# Editing a nanobody against a DUF2922 protein

The target is a DUF2922 domain-containing protein from Eubacteriales.

Target sequence: MMKRLQMKFKCEDGKAYNMSLQNPKDGILAKDVKDAFNTILEKKLIVNKDGSEVNALEGAKIITTTTEVLF

Starting nanobody, numbered sequentially along the chain: QVQLVETGGGLVQTGGSLRLSCKASGRTFDDFAIGWFRQAPGKERDFVAKIFVKFGATTYADSVKGRFTISRDNASNMVYLLMNNLKPEDTAVYYCAALGFLNYNSYDAEDYDYWGQGTQVTVSS

Folding the sequences together gives this model.
Amino acid sequence: MMKRLQMKFKCEDGKAYNMSLQNPKDGILAKDVKDAFNTILEKKLIVNKDGSEVNALEGAKIITTTTEVLF
Amino acid sequence: QVQLVETGGGLVQTGGSLRLSCKASGRTFDDFAIGWFRQAPGKERDFVAKIFVKFGATTYADSVKGRFTISRDNASNMVYLLMNNLKPEDTAVYYCAALGFLNYNSYDAEDYDYWGQGTQVTVSS
Repeated sequence: MMKRLQMKFKCEDGKAYNMSLQNPKDGILAKDVKDAFNTILEKKLIVNKDGSEVNALEGAKIITTTTEVLF
Repeated sequence: QVQLVETGGGLVQTGGSLRLSCKASGRTFDDFAIGWFRQAPGKERDFVAKIFVKFGATTYADSVKGRFTISRDNASNMVYLLMNNLKPEDTAVYYCAALGFLNYNSYDAEDYDYWGQGTQVTVSS
């Protein structure tokens, strides 16, 4: 069983910025992602290649992949 | 600024265990990924493991998967590397390093912004 945390941001210029982290801990809440977004916004941690800063959080999801071996 | 201090190195026999500790100070602990690298004599610094502290997301080098566990303590600015089933090829200076969000997906040592002084791990046969 494999998990990813995917966070979708939007930059000032309207372009998307997606962040994907492997093997996140269990029990991640929407609040945890919103807190990280507020840090990114306050400290201007993410700027795209065109110089546009992340200024919106569009969504977040946990993606779980399972494999069932039939033979 | 971030300051990193490693502790827990030492001499151990093959098959033994050690736990390394990395204390981060200066900036908020949750802003960074914390990683462990190691450097054997005459070699470059190699990635061992990293954790995004906020989310507990972990990544391991293939050579240490199943033997090493990286973890964090929510109540302190501590990251741990538990090393089990140690082998002579694990002998190296182990460094704790901090990675900013801009380089969140990097395994390359030159992309890490802050480094500790290193702690020696020696695994005897």

Every structure and every change in binding described here comes from computation, not measurement.

## 1. Ala57Ser

Does Ala57Ser make the binder less sticky toward the target? No, it is predicted to be about equally sticky. Ala57, in the binder's CDR2 loop, rests against target Leu21. Serine keeps that contact and adds a hydrogen bond to the backbone of target Gln22, while binder Tyr104 gains one to the backbone of target Ser20. These bonds may only repay the cost of shedding water. The starting design remains the current lead.

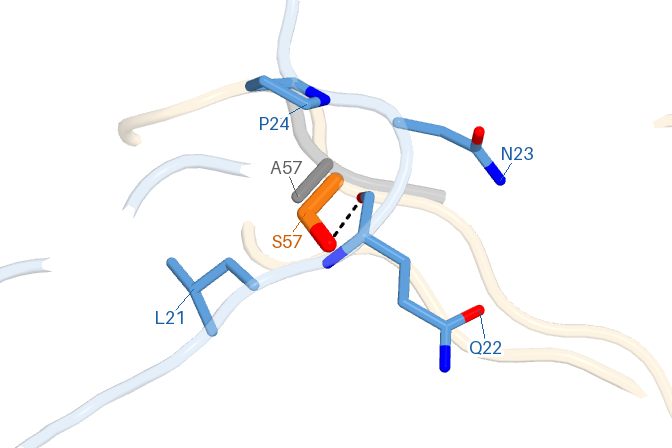
Ala57Ser is shown with the old side chain in gray, the new one in orange and target Leu21, Gln22, Asn23 and Pro24 in blue. Only one of the repeated predictions is pictured each time, with dashes for its possible hydrogen bonds; the text counts only contacts that most of the models share.

## 2. Arg27Glu and Ala57Gln

Do Arg27Glu and Ala57Gln compromise binding? Yes, predicted binding is severely compromised. In the current lead, Arg27 of CDR1 only grazes target Lys43, and Ala57 meets target Leu21. The variant cannot be placed reliably on the target, so its contacts are unknown. Glutamine may be too long for position 57, but the charge reversal at 27 could also matter. Neither edit is kept.

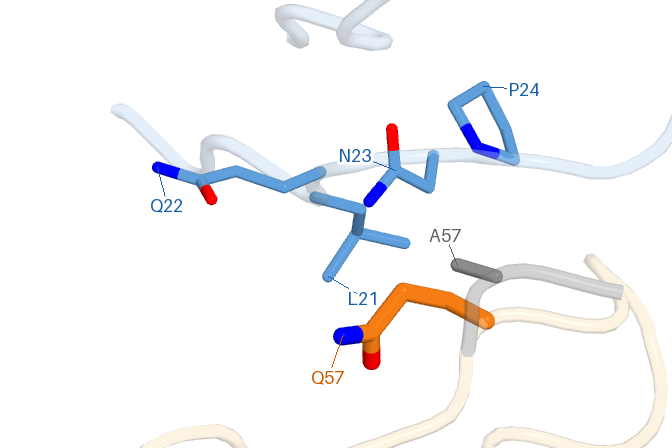
Ala57Gln appears beside target Leu21, Gln22, Asn23 and Pro24.

## 3. Phe52Thr and Thr58Ile

What do Phe52Thr and Thr58Ile do to the interaction with the target? They loosen the modelled interaction greatly and are dropped. In CDR2, Phe52 leans on target Leu21, while Thr58 hydrogen-bonds through its backbone to target Gln22 and Asn23. No dependable complex emerges after the edits. Threonine offers less nonpolar surface at 52, and isoleucine might disturb the backbone pairing at 58, but their effects cannot be separated.

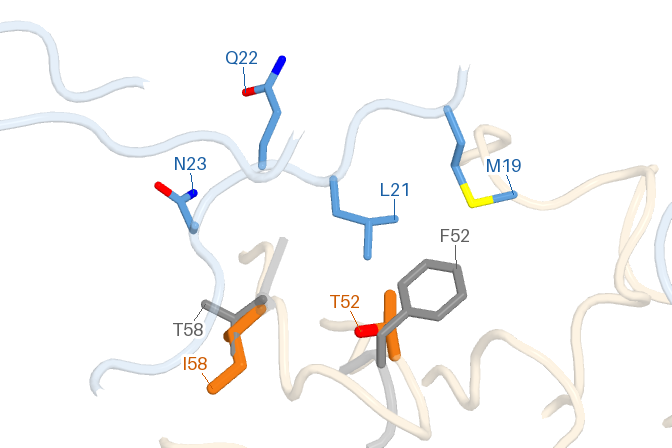
Thr58Ile and Phe52Thr are drawn with target Met19, Leu21, Gln22 and Asn23.

## 4. Phe55Glu and Phe101Tyr

What happens to affinity when Phe55Glu and Phe101Tyr enter the binder? Predicted affinity falls. Phe55 of CDR2 sits in a largely hydrophobic pocket formed by target Leu5, Met7, Leu21, Ile28, Asp32, Val33 and Ala36. Phe101 of CDR3 covers target Met19 and Leu45. Burying glutamate's charge in the pocket is plausibly costly, though the variant's position is uncertain and tyrosine's hydroxyl may contribute. The current lead stands.

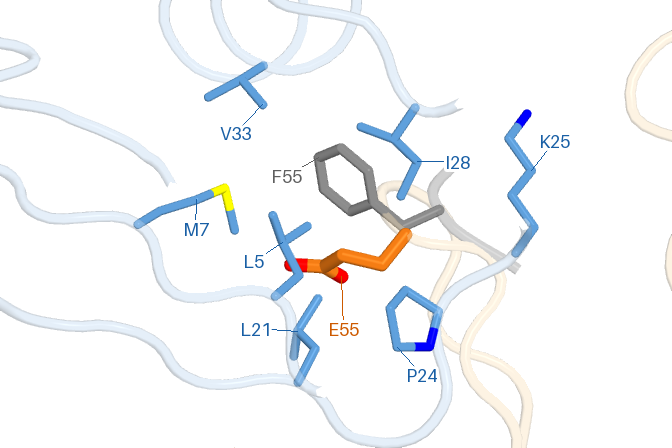
Phe55Glu, laid onto the earlier design's pose, is shown with target Leu5, Met7, Leu21, Ile28 and Val33.

## 5. Phe101Asn and Tyr104Arg

With Phe101Asn and Tyr104Arg, does the binder become less sticky? Yes, it is predicted to be far less sticky, and both edits are discarded. The original CDR3 rings both touch target Met19, with Phe101 also reaching target Leu45 and Tyr104 reaching target Leu21. A polar amide and a charged side chain probably suit this greasy surface poorly, although there is no trustworthy structure to confirm it.

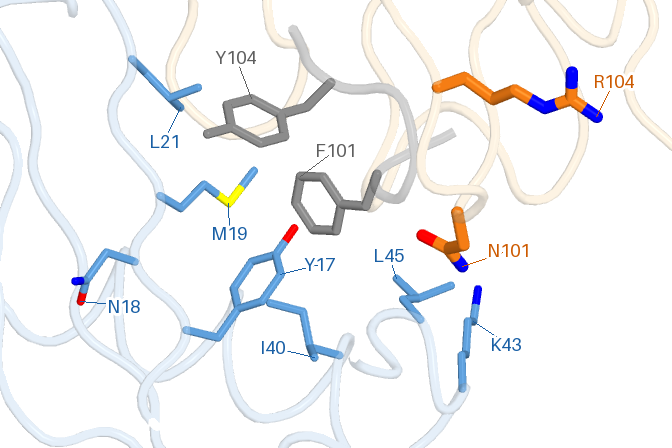
Tyr104Arg and Phe101Asn are overlaid on the earlier design's pose near target Tyr17, Met19, Leu21 and Leu45.

## 6. Phe55Ser

Does Phe55Ser compromise binding? Yes, computed binding suffers heavily, so the edit is not kept. Binder Phe55 fills the pocket around target Leu5, Met7 and Val33, and its backbone hydrogen-bonds to that of target Lys25. With serine, no clear binding arrangement is found. This lone edit shows that position 55 matters in its own right, most likely because the pocket needs a sizeable hydrophobic occupant.

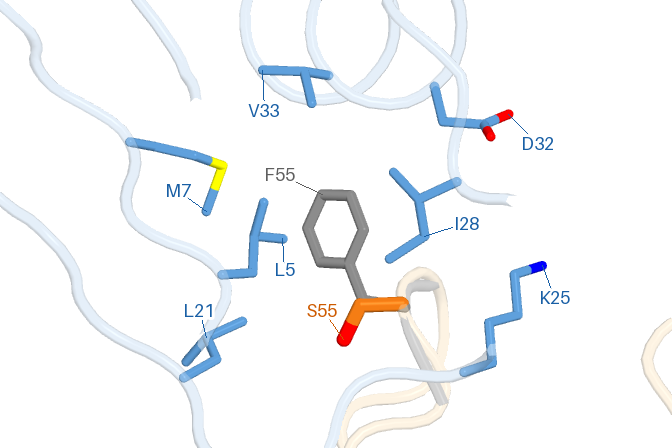
Phe55Ser is placed on the earlier design's pose among target Leu5, Met7, Leu21, Lys25 and Val33.

## 7. Lys54Gly and Ala57Ser

What do Lys54Gly and Ala57Ser do to the interaction? They are predicted to loosen it. Lys54 of CDR2 lies against target Asp32 and forms a salt bridge with target Asp35, while the variant's contacts are unresolved. Since Ala57Ser alone is roughly neutral, suspicion falls on glycine, which removes the side chain facing the target's helix and may make the loop floppier. The current lead is unchanged.

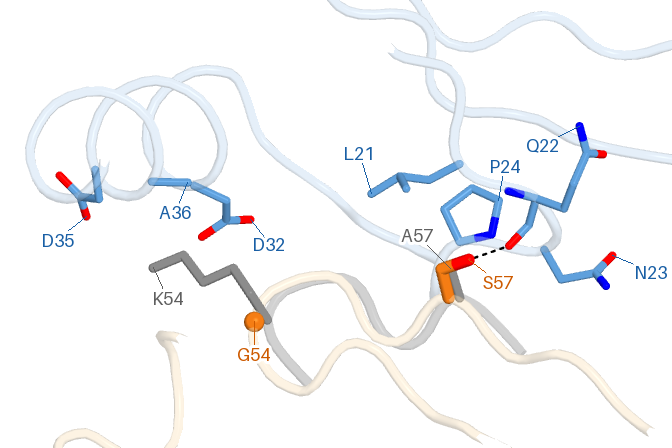
Ala57Ser and Lys54Gly appear with target Leu21, Gln22, Asp32, Asp35 and Ala36.

## 8. Ala33Gly and Phe101Trp

How does affinity respond to Ala33Gly and Phe101Trp? Predicted affinity rises sharply, and this variant becomes the current lead. Binder Trp101 retains phenylalanine's contacts with target Met19 and Leu45, extends to Ile40 and Ile46, and makes a backbone hydrogen bond to target Tyr17. Binder Leu102 now also touches and hydrogen-bonds to that tyrosine, and binder Phe52 reaches target Met19.

The larger ring plausibly covers the hydrophobic patch more fully. Position 33 in CDR1 has no stable target contact before or after, but glycine could help indirectly, so the credit belongs to the pair.

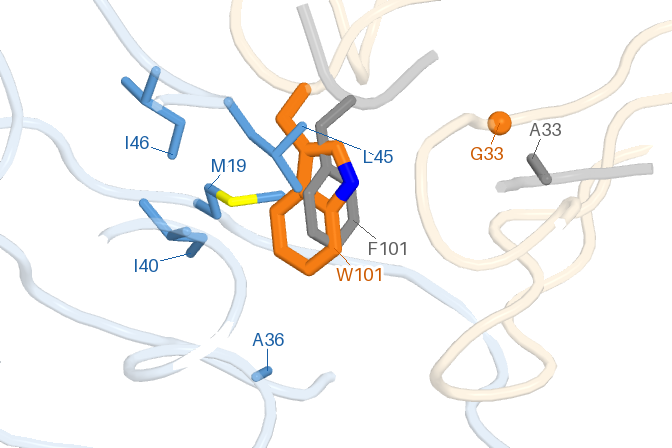
Phe101Trp and Ala33Gly are shown with target Met19, Ala36, Ile40, Leu45 and Ile46.

## 9. Phe29Leu

Is the binder less sticky with Phe29Leu? No, it is predicted to be stickier, and the edit joins the current lead. Neither phenylalanine nor leucine at this CDR1 position makes lasting contact with the target, so the contacts do not explain the gain. A change in how the loop settles against the nanobody is one possibility.

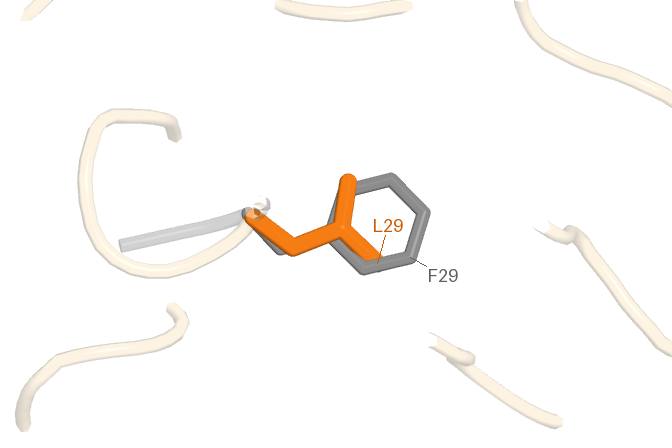
Phe29Leu is shown with no target residue near enough to draw.

## 10. Gly56Arg

Is binding compromised by Gly56Arg? Yes, it is predicted to be much weaker, and the edit is dropped. Gly56 of CDR2 brushes the target loop of Asn23, Pro24 and Lys25. Arginine instead presses on target Lys25, bringing like charges together. Repulsion, added bulk or the loss of glycine's backbone freedom next to binder Phe55 could each be responsible.

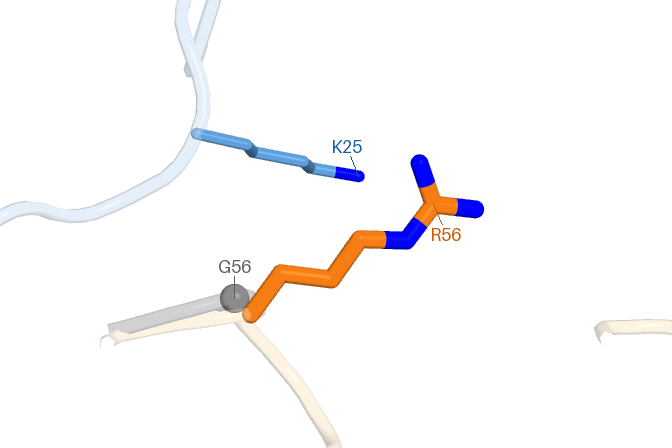
Gly56Arg is drawn beside target Lys25.

## 11. Asp31Glu, Phe55Pro, Gly56Ser and Tyr104Met

What do Asp31Glu, Phe55Pro, Gly56Ser and Tyr104Met do to the interaction? They loosen it drastically in the prediction, and none is kept. In the current lead, Asp31 of CDR1 forms a salt bridge with target Lys43, Phe55 fills its pocket, Gly56 skims the neighboring target loop, and Tyr104 lies along target Tyr17, Met19, Ser20 and Leu21. The variant has no reliable placement. Losing the Phe55 ring could be enough, judging from Phe55Ser, but no edit is isolated here.

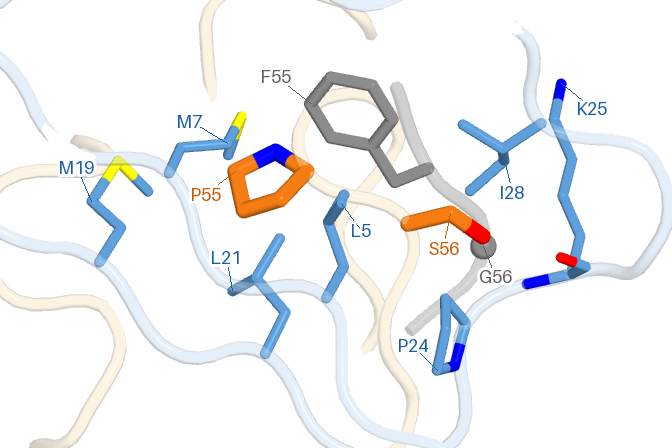
Phe55Pro and Gly56Ser, superimposed on the earlier design's pose, appear with target Leu5, Met7, Leu21, Pro24 and Lys25.

## 12. Asp31Glu, Lys54Asp, Leu102Val and Tyr104Ile

What happens to affinity with Asp31Glu, Lys54Asp, Leu102Val and Tyr104Ile? Computed affinity falls steeply, leaving the current lead in place. Beforehand, binder Asp31 pairs with target Lys43, binder Lys54 touches target Ala36, and binder Leu102 and Tyr104 hold the target strand around Tyr17. The new contacts cannot be established. Aspartate at 54 might be repelled by target Asp32 and Asp35, and isoleucine cannot reproduce tyrosine's hydrogen bond to the target Ser20 backbone.

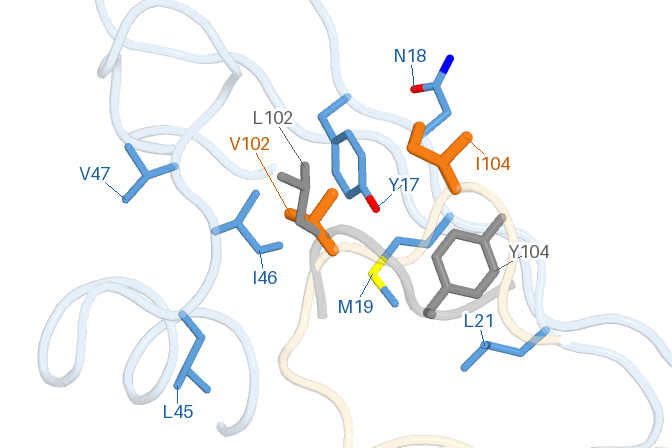
Tyr104Ile and Leu102Val are set onto the earlier design's pose beside target Tyr17, Met19, Leu21 and Leu45.

## 13. Phe52Val, Lys54Leu, Ala57Ser and Leu102Ala

Do Phe52Val, Lys54Leu, Ala57Ser and Leu102Ala leave the binder less sticky? No, it is predicted to be stickier, and all four pass into the current lead. Where binder Lys54 touches only target Ala36, leucine spreads over Ala36, Thr39 and Ile40 on the helix. Binder Ser57 keeps target Leu21 and bonds to the target Gln22 backbone. Binder Val52 holds target Leu21 but loses Met19, and binder Ala102 lets go of target Tyr17.

Elsewhere, binder Thr28 gains a hydrogen bond to target Lys43, and binder Thr58 pairs backbones with target Asn23. Binder Phe55 trades target Ile28 and Asp32 for Ile40, while binder Trp101 loses its bond to target Tyr17. Better nonpolar coverage of the helix may outweigh the losses, though no single edit can be credited.

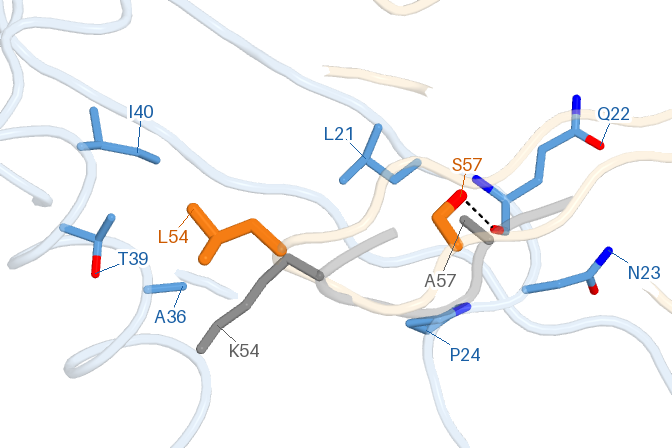
Ala57Ser and Lys54Leu are shown with target Leu21, Gln22, Ala36, Thr39 and Ile40.

## 14. Asp31Ala, Leu54Gly, Trp101Phe and Asn105Asp

Do Asp31Ala, Leu54Gly, Trp101Phe and Asn105Asp compromise binding? Yes, modelled binding is much weaker, and the variant is set aside. Binder Ala31 loses the salt bridge to target Lys43, and binder Gly54 only grazes target Lys25 and Ala36. Binder Phe101 keeps target Leu45 but gives up Met19 and Ile46, while binder Asp105 loses a faint touch on target Ser20.

Target Lys43 also loses binder Thr28 but finds a salt bridge with binder Asp30, and binder Phe32 meets target Met19. These gains apparently cannot offset the thinner packing.

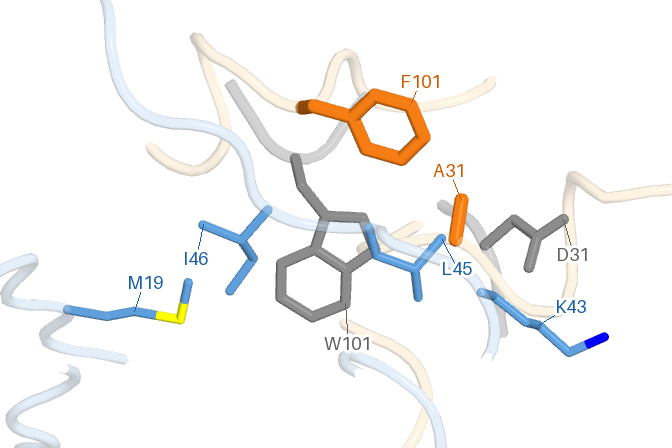
Trp101Phe and Asp31Ala appear with target Met19, Lys43, Leu45 and Ile46.

## 15. Asn105Ser

What does Asn105Ser do to the interaction? It loosens the predicted interaction and is not kept. Asn105 of CDR3 lightly touches target Ser20, whereas serine has no consistent contact. Farther away, binder Trp101 gains target Ile40, and binder Thr28 loses its hydrogen bond to target Lys43. These mixed changes do not clearly explain the decline, which may reflect a shift in loop shape.

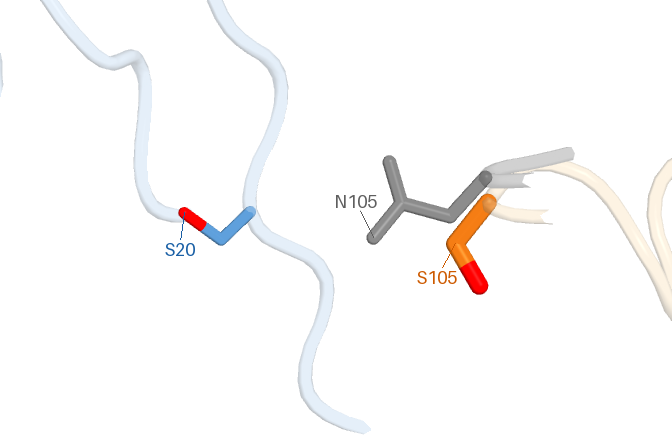
Asn105Ser is drawn next to target Ser20.

## 16. Phe55Trp, Ser57Phe, Thr59Pro and Trp101Ile

What becomes of affinity with Phe55Trp, Ser57Phe, Thr59Pro and Trp101Ile? It is predicted to fall a long way, so the current lead stays. Before the edits, binder Phe55 occupies the pocket, binder Ser57 bonds to target Gln22, binder Thr59 skims that same residue, and binder Trp101 covers target Met19, Leu45 and Ile46. No convincing complex results. Larger rings may crowd CDR2, proline may distort its backbone, and isoleucine may cover too little of the patch.

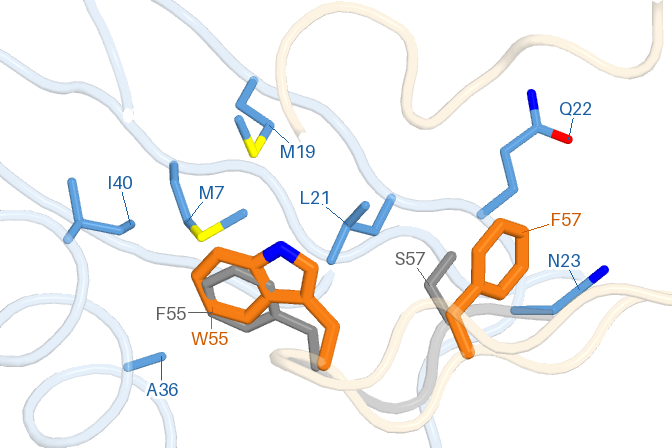
Phe55Trp and Ser57Phe are shown among target Met7, Met19, Leu21, Gln22, Ala36 and Ile40.

## 17. Leu54Asn, Phe55Met, Ser57Glu and Tyr104Phe

With Leu54Asn, Phe55Met, Ser57Glu and Tyr104Phe, does the binder become less sticky? Yes, far less sticky by prediction, and the edits are discarded. In the current lead, Leu54 and Phe55 make nonpolar contacts around target Ala36 and Ile40, while Ser57 and Tyr104 bond to the target backbone at Gln22 and Ser20. The variant's placement is uncertain, but it removes both hydroxyls, the ring at 55 and the nonpolar character of 54, any of which could matter.

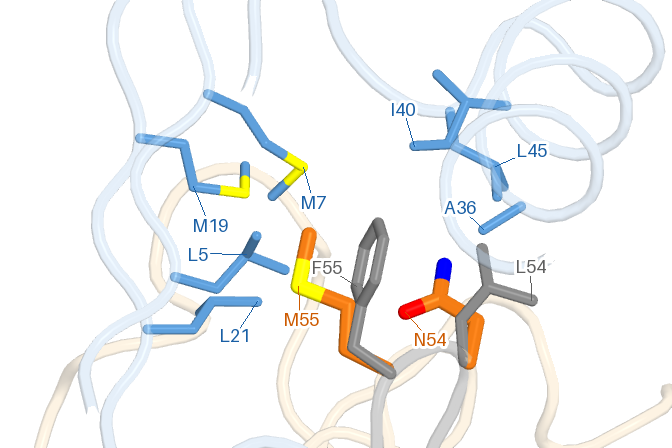
Phe55Met and Leu54Asn, laid over the earlier design's pose, appear with target Leu5, Met7, Leu21, Ala36 and Ile40.

## The final design

The best design overall is variant 13, which is predicted to bind far better than the start and has a confidently modelled interface. It carries Phe29Leu, Ala33Gly, Phe52Val, Lys54Leu, Ala57Ser, Phe101Trp and Leu102Ala.

Final sequence: QVQLVETGGGLVQTGGSLRLSCKASGRTLDDFGIGWFRQAPGKERDFVAKIVVLFGSTTYADSVKGRFTISRDNASNMVYLLMNNLKPEDTAVYYCAALGWANYNSYDAEDYDYWGQGTQVTVSS

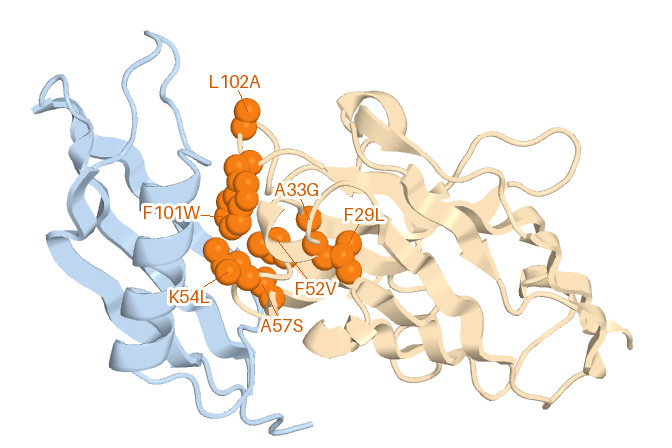
The whole final complex is shown with the target in pale blue, the binder in pale orange and the side chains that differ from the start as orange spheres.

## What this target wants from a binder

The predictions favor an interface built on aromatic side chains. Binder Phe55 fills the pocket of target Leu5, Met7, Leu21, Val33, Ala36 and Ile40. Binder Trp101, introduced together with Gly33, covers target Met19, Leu45 and Ile46. Binder Tyr104 lies on target Met19 and Leu21 and bonds to the Ser20 backbone.

Around these anchors, the favored binder has nonpolar residues at 52 and 54, glycine at 56, a small side chain at 57, and Thr58 pairing backbones with target Asn23. At the edge, binder Thr28 and Asp31 engage target Lys43. Binder Leu29 and Asn105 are also preferred despite little or no direct contact.

The predictions most directly disfavor serine at 55, arginine at 56 and, less strongly, serine at 105. Combined edits also suggest avoiding other replacements for Phe55 or Tyr104, smaller residues at 101, bulk at 57, and glycine or short polar side chains at 54.